# Nanobody replacements against a DUF1488 family protein

The target was a DUF1488 family protein from Pigmentiphaga litoralis.

Target sequence: MTNQTAAGNTPVVDGTGVRFTLFHDTRGPVVVEIARSTLRRIFQARSDAPDDLLDAYVNHQARIHQVATVKVPSDGMLLLSDGDFASNPPNPSHS

Starting nanobody, numbered sequentially like the target: QVQLQESGGGLVQPGGSLRLSCAASGSMIVENDSGWYRQAPGKQRELVAAISFIWKFSYADSVKGRFTISRDNAKNTVYLQMNSLKPEDTAVYYCTAVDWWIVFSYWGQGTQVTVSS

Predicted starting complex, target first:
């Protein structure tokens, strides 16, 4: 079992949303940002306040990381937005 | 600009120990997440261990209990203590670090670890 728990990540709030590092099992570390609006609309953050955005991220961290893992390229920053969470996650076997 | 320099690799017998070091230029490693990956010949690169700048840790299941990642902020250095080494630990080990501010990841050139009789 991989040891990719919430304890291994350090999320930071900026003006755009919540930024964190994903240590992808094979592709290396990737900087990911989940949009503030997505945390508000999809994950029910109580407000735009940093603590509320962080709470929404932490409370839904497993889902956010799962989607990021499937979507991540080998380069650059990955932005997650509403469309990435609209229904079921993409099938990772046919990326 | 950041450069990562790995050291401490080599040949060791099964059951032995090695300590890998990854020294970074500047002060960026103390504000970044860092990790160790390894790649054996013919295999995909895999995560071995990671440490956040707030001292949170993760390990691959295959090394848990045997390997320990640590950081010395004063020396800008990340370590991987590898105990109870097995032949399947043979690989090139790569240090990596992420700079959040410029959205950039850095990799060392790798250090060879060979576990054999």
């Amino acid at each position: 079992m991989t040891n990719q728990t919430a304890a291994g990540n350090t999320p930071v709030v900026d003006g755009t949303g919540v930024r964190f590092t994903l240590f992808h099992d094979t592709r290396g570390p990737v900087v990911v940002e989940i949009a503030r609006s997505t945390l508000r609309r999809i994950f029910q953050a109580r407000s735009d306040a940093p603590d509320d955005l962080l709470d929404a991220y932490v409370n839904h961290q497993a889902r956010i990381h799962q989607v990021a893992t499937v979507k991540v390229p080998s380069d650059g920053m990955l932005l997650l937005s509403d469309g990435d969470f609209a229904s079921n996650p993409p099938n990772p076997s046919h990326s | 600009q950041v450069q990562l320099q790995e050291s401490g690799g080599g040949l060791v017998q099964p059951g032995g120990s090695l300590r890998l070091s990854c020294a970074a230029s500047g002060s960026m490693i103390v504000e970044n997440d860092s990790g160790w990956y390894r790649q054996a010949p013919g295999k995909q690169r895999e995560l071995v261990a990671a440490i956040s700048f707030i001292w949170k840790f993760s390990y691959a299941d295959s090394v848990k209990g045997r390997f320990t990642i640590s950081r010395d902020n004063a020396k800008n250095t990340v370590y991987l203590q590898m105990n109870s080494l097995k032949p399947e630990d043979t690989a090139v080990y790569y240090c990596t670090a992420v700079d959040w501010w410029i959205v950039f990841s850095y990799w060392g050139q790798g250090t060879q670890v060979t576990v054999s009789s």

All structures and effects on binding here came from computational prediction, not measurement.

1. S58H replaced a CDR2 serine that only grazed target N3. Predicted binding was greatly improved, and this became the running best. H58 had no steady contact, but the pose shifted, bringing binder F53 against target P11 and binder V98 against target T21. The benefit may therefore have been indirect.

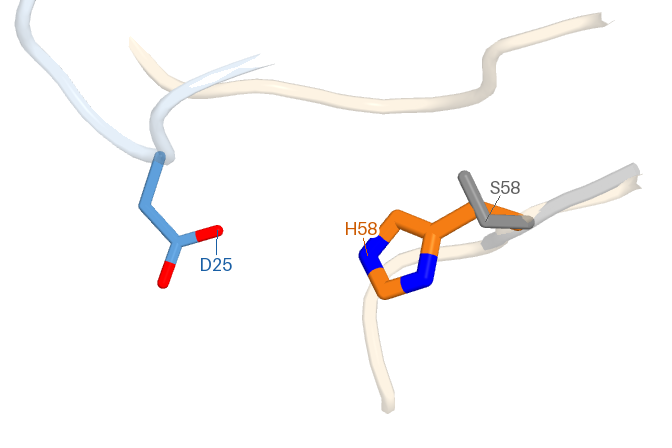
S58H near target D25, with the old binder overlaid on the new pose, the old side chain gray, the new one orange and target residues blue. Only one of the repeated predictions is pictured each time, with dashes for its possible hydrogen bonds; some don't hold up in repeat predictions, and the text doesn't count them.

2. I51V and F53K changed CDR2, where I51 brushed target F23 and F53 packed against target N9, T10 and P11. The pair was computed to be strongly unfavorable. No reliable pose emerged. Trading an aromatic ring for a flexible, charged chain could have undone the packing, although I51V may have contributed.

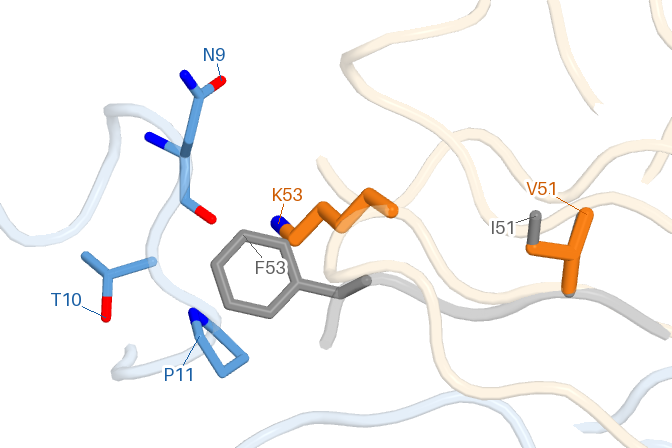
F53K and I51V overlaid on the earlier pose, with target N9, T10 and P11.

3. S34D altered a CDR1 residue skimming target F23, and I54M a CDR2 residue skimming target V58 and Q61. Predicted binding was reduced. In a shifted pose, M54 reached target T10 and D34 remained peripheral. The F53 and V98 contacts gained in trial 1 disappeared, perhaps outweighing new ones elsewhere.

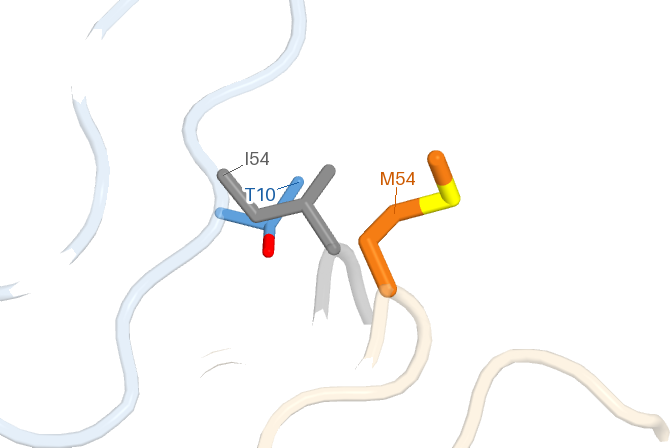
I54M with target T10, the old binder overlaid on the new pose.

4. T96L replaced a CDR3 threonine resting on target P29. Predicted binding fell sharply. L96 touched both target F23 and P29, but binder V103 lost target M77 and binder W107 lost target G28. The larger side chain probably disturbed its neighbors' fit.

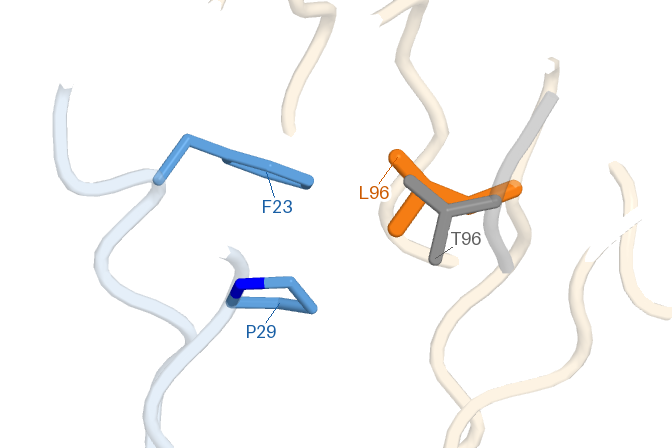
T96L with target F23 and P29.

5. A50K changed a CDR2 alanine lying against target F23. W100E removed a CDR3 tryptophan that packed on target T10, P11 and R19 and made a backbone hydrogen bond to R19. Together they were computed to be highly unfavorable. The model could not place the binder confidently, plausibly because charges were costly at these packing sites.

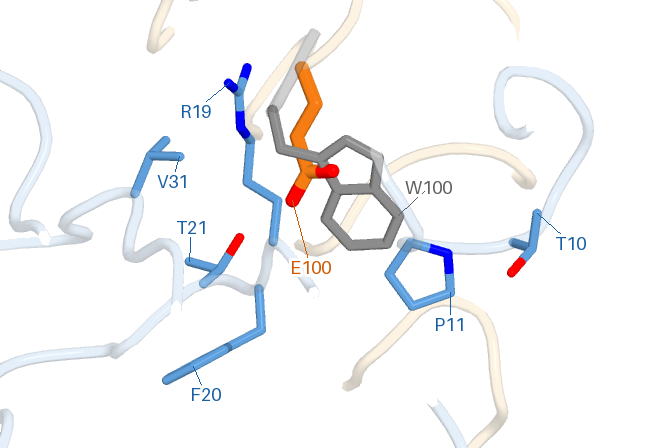
W100E overlaid on the earlier pose, with target T10, P11, R19, F20, T21 and V31.

6. A50Y again changed the alanine on target F23, while V98T changed a CDR3 valine against target T21 and P29. Predicted binding was greatly reduced. The pose was uncertain. Tyrosine may have been too large at 50, threonine too polar at 98, or both.

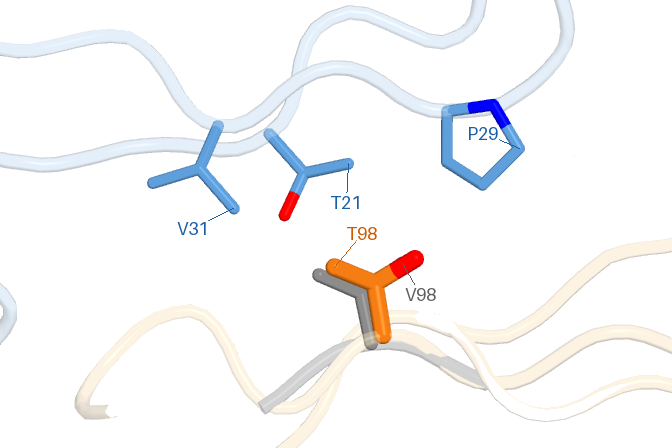
V98T overlaid on the earlier pose, with target T21, P29 and V31.

7. E31L and G35N replaced CDR1 residues that lightly touched target N9 and F23, respectively. This combination was computed to be strongly unfavorable. No dependable pose remained, and such faint original contacts did not explain why.

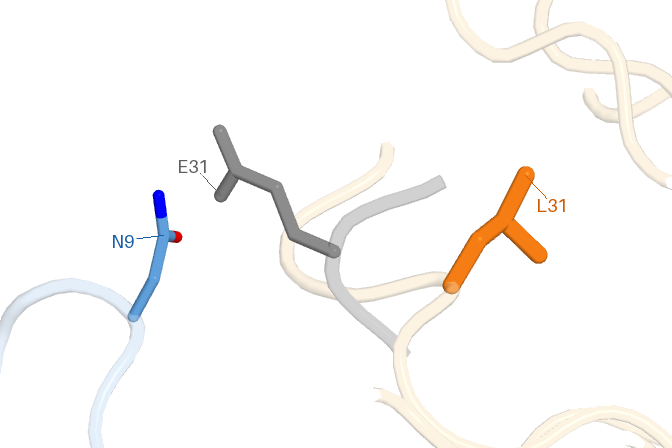
E31L overlaid on the earlier pose, with target N9.

8. S34T and G35S enlarged adjacent CDR1 residues, both just within reach of target F23. Predicted binding dropped steeply. The binder again lacked a convincing pose. Loss of G35 was shared with trial 7, suggesting little room for a side chain there, though neither trial isolated it.

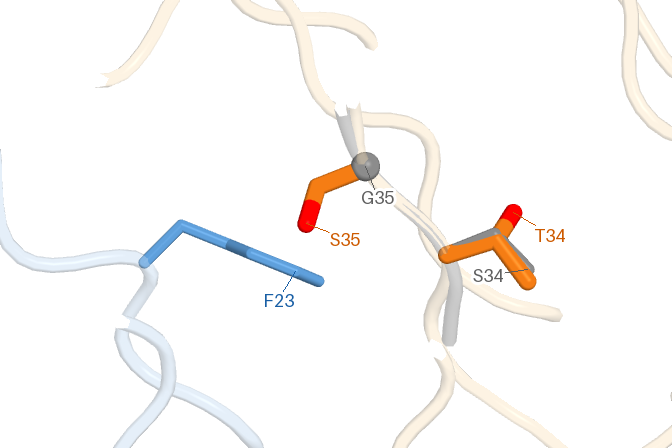
G35S and S34T overlaid on the earlier pose, with target F23.

9. I51P replaced the isoleucine grazing target F23, and W100I the tryptophan on target T10, P11 and R19. Predicted binding improved, and both replacements entered the running best. The pose moved, with P51 packing on target G8, N9 and F23. I100 kept the backbone bond to target R19 and also packed on V12, F20 and V31. Binder F53 left target T10 and P11 for the helical Q61 and A62, and formed a backbone hydrogen bond with N9. Proline may have stiffened CDR2 usefully while isoleucine suited the largely nonpolar strand surface, but their contributions were inseparable.

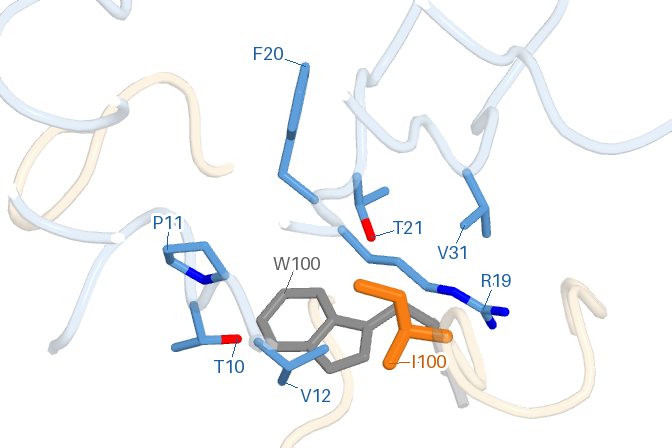
W100I with target T10, P11, V12, R19, F20, T21 and V31.

10. E31H replaced a glutamate that now had no steady target contact. Predicted binding was essentially unchanged, so E31 stayed. H31 only brushed target T10, consistent with a peripheral position.

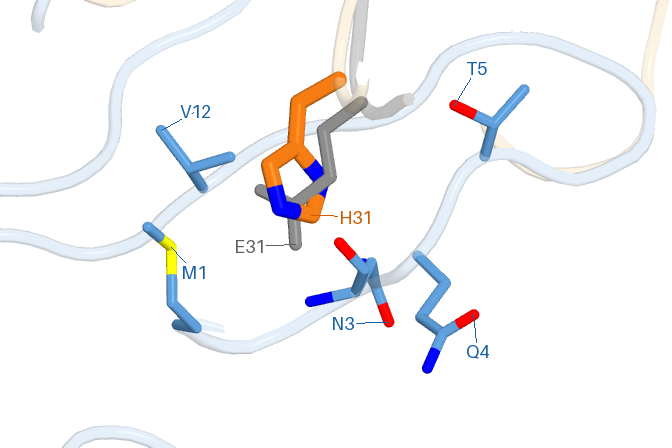
E31H with target M1, N3, Q4, T5 and V12.

11. D33I removed a CDR1 aspartate that hydrogen-bonded to target T10 and T21 and packed on T21 and F23. F53Y changed the ring against target Q61, A62 and H65. The pair was computed to be unfavorable. Y53 retained the helix packing but not the backbone bond to target N9, while I33 had no lasting contact. Isoleucine cannot reproduce aspartate's side-chain hydrogen bonds, a likely part of the cost.

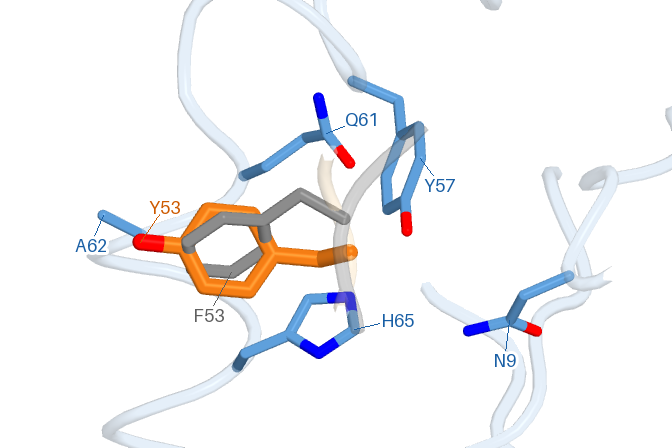
F53Y with target N9, Y57, Q61, A62 and H65.

12. G35L replaced the glycine beside target F23, and F57Y a CDR2 phenylalanine on target G8. Predicted binding was much reduced. L35 packed on target F23 and P29, while Y57 merely grazed target A6 and A7. Binder D33 lost target T21 and binder L47 lost target F23, as might be expected if leucine crowded this patch.

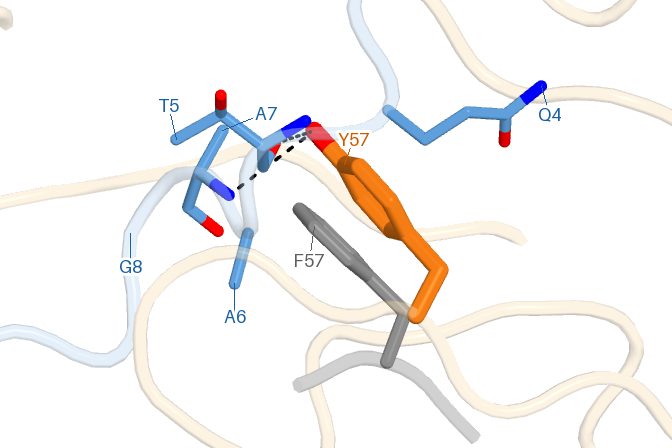
F57Y with target Q4, T5, A6, A7 and G8.

13. D33L and F53G revisited the aspartate bonded to target T10 and T21 and the ring on the target helix. They were computed to be very unfavorable. Both new residues made only glancing contact, and backbone bonds from binder I54 to target Q61 and binder W55 to target A7 vanished. Removing polar and aromatic anchors together probably loosened this side of the interface.

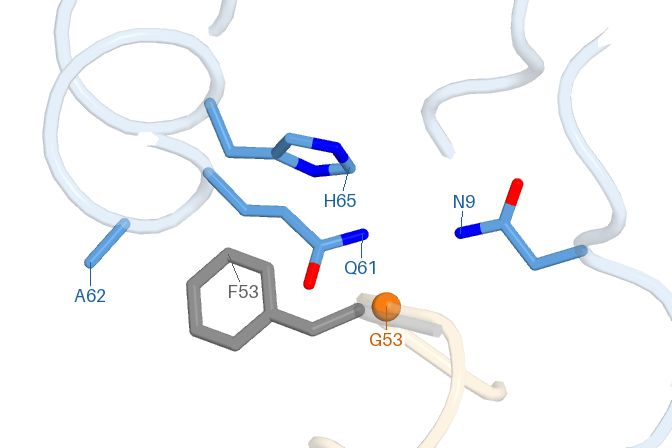
F53G with target N9, Q61, A62 and H65.

14. G35H changed the glycine near target F23. I54L changed an isoleucine that packed on target V58 and bonded through its backbone to target Q61. Predicted binding fell substantially. The pose shifted, H35 met target F23 and P29, and L54 had no steady partner. As in trial 12, binder D33 lost target T21, again suggesting crowding at 35, though I54L could have shared responsibility.

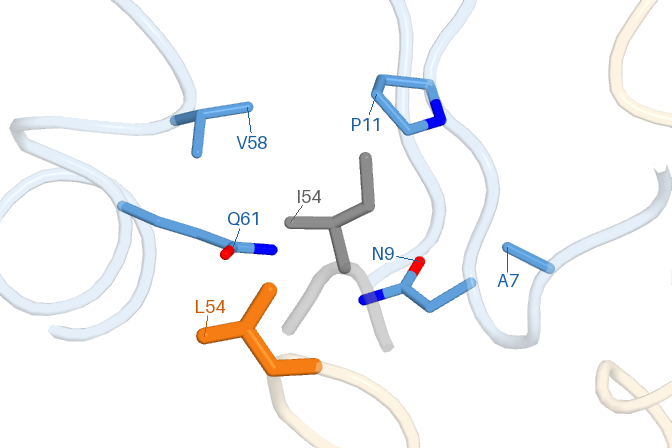
I54L with target A7, N9, P11, V58 and Q61.

15. V98N and I100T replaced CDR3 residues that packed on target T21 and P29, and on target V12, R19, F20 and V31, respectively. Predicted binding was reduced. N98 kept its partners, but T100 retained only the V31 packing and the R19 backbone bond. Binder W101 also lost its bond to target R19. Polar side chains seemed to suit this greasy surface less well.

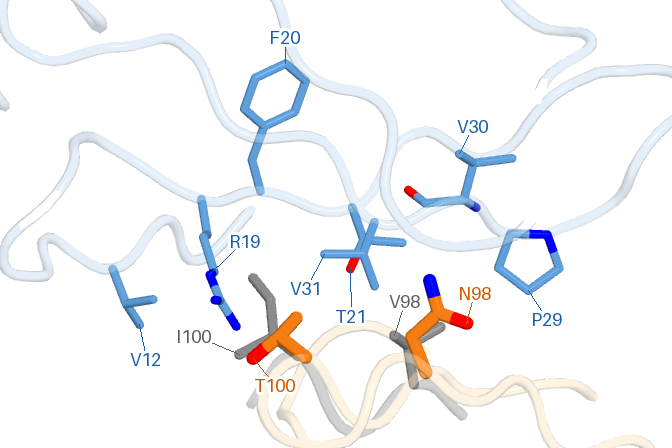
I100T and V98N with target V12, R19, F20, T21, P29, V30 and V31.

16. H58K in CDR2 and S105V in CDR3 replaced residues that just brushed target D25 and P29, respectively. The pair was computed to be favorable and joined the running best. K58 packed on target F23 and hydrogen-bonded to its backbone, while V105 packed on target P29. Lysine's reach and valine's nonpolar surface could each have helped, apparently offsetting losses that included binder D33's bond to target T21.

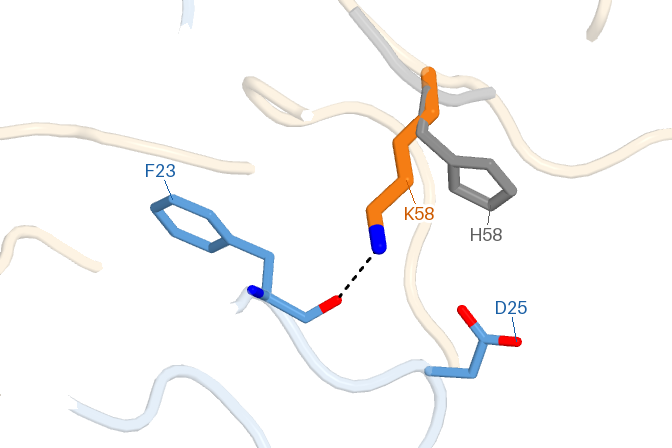
H58K with target F23 and D25.

17. F57T removed a ring lying along target A6, A7 and G8. Predicted binding was about the same, and F57 was kept. T57 had no steady contact, and binder W55 lost target A7. Binder K58 exchanged its packing on target F23 for a salt bridge with target D25, which may have compensated.

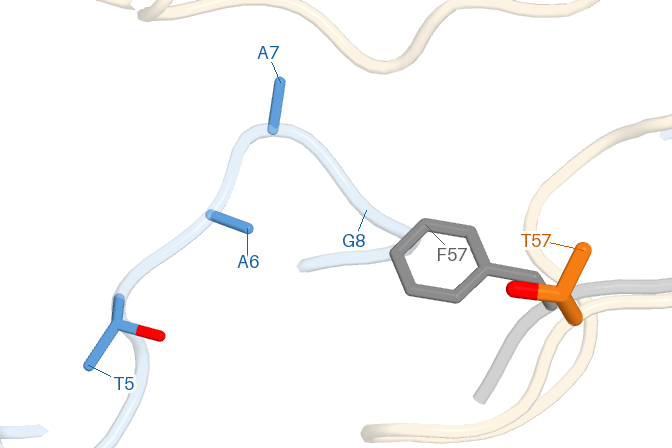
F57T with target T5, A6, A7 and G8.

18. P51E replaced the proline on target G8, N9 and F23, and S52T a serine grazing target N9 and H65. This was computed to be unfavorable. T52 packed on target F23, but E51 hardly touched it, and binder F53 lost target A62 and H65. Without proline, CDR2 may have fitted the helix less well.

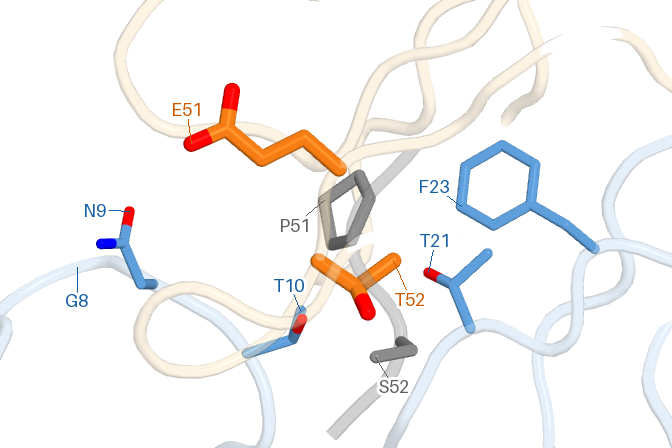
P51E and S52T with target G8, N9, T10, T21 and F23.

The best design overall came from trial 16 and carried I51P, S58K, W100I and S105V. Its interface was modelled confidently, with predicted binding greatly improved over the start.

Final sequence: QVQLQESGGGLVQPGGSLRLSCAASGSMIVENDSGWYRQAPGKQRELVAAPSFIWKFKYADSVKGRFTISRDNAKNTVYLQMNSLKPEDTAVYYCTAVDIWIVFVYWGQGTQVTVSS

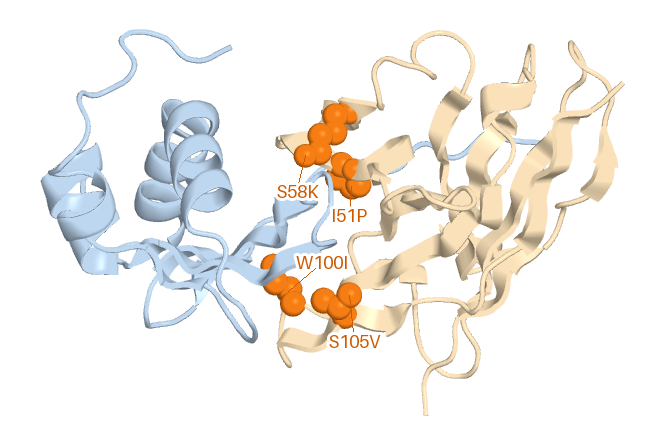
The whole final complex, with the target pale blue, the binder pale orange and side chains differing from the start as orange spheres.

The predictions favored compact packing around target F23 and P29, supplied by binder A50, P51, T96, V98 and V105, with K58 reaching the F23 backbone. Target V12, R19 and F20 suited a branched hydrophobic residue at binder 100, while the target helix suited an aromatic ring at 53 beside I54. Aspartate at binder 33 provided hydrogen bonds to target T10. Framework Y37, L47 and W107 held the target loop from H24 to P29 and were never varied. Binder 31 and 57 each tolerated a lone replacement.

The predictions argued against leucine at binder 96. Less certainly, since these replacements came in pairs, they disfavored any enlargement of G35 or A50, hydrophobic residues at 33, polar ones at 98 or 100, and loss of P51 or the ring at 53. Added contacts did not reliably improve predicted binding when neighboring residues lost theirs.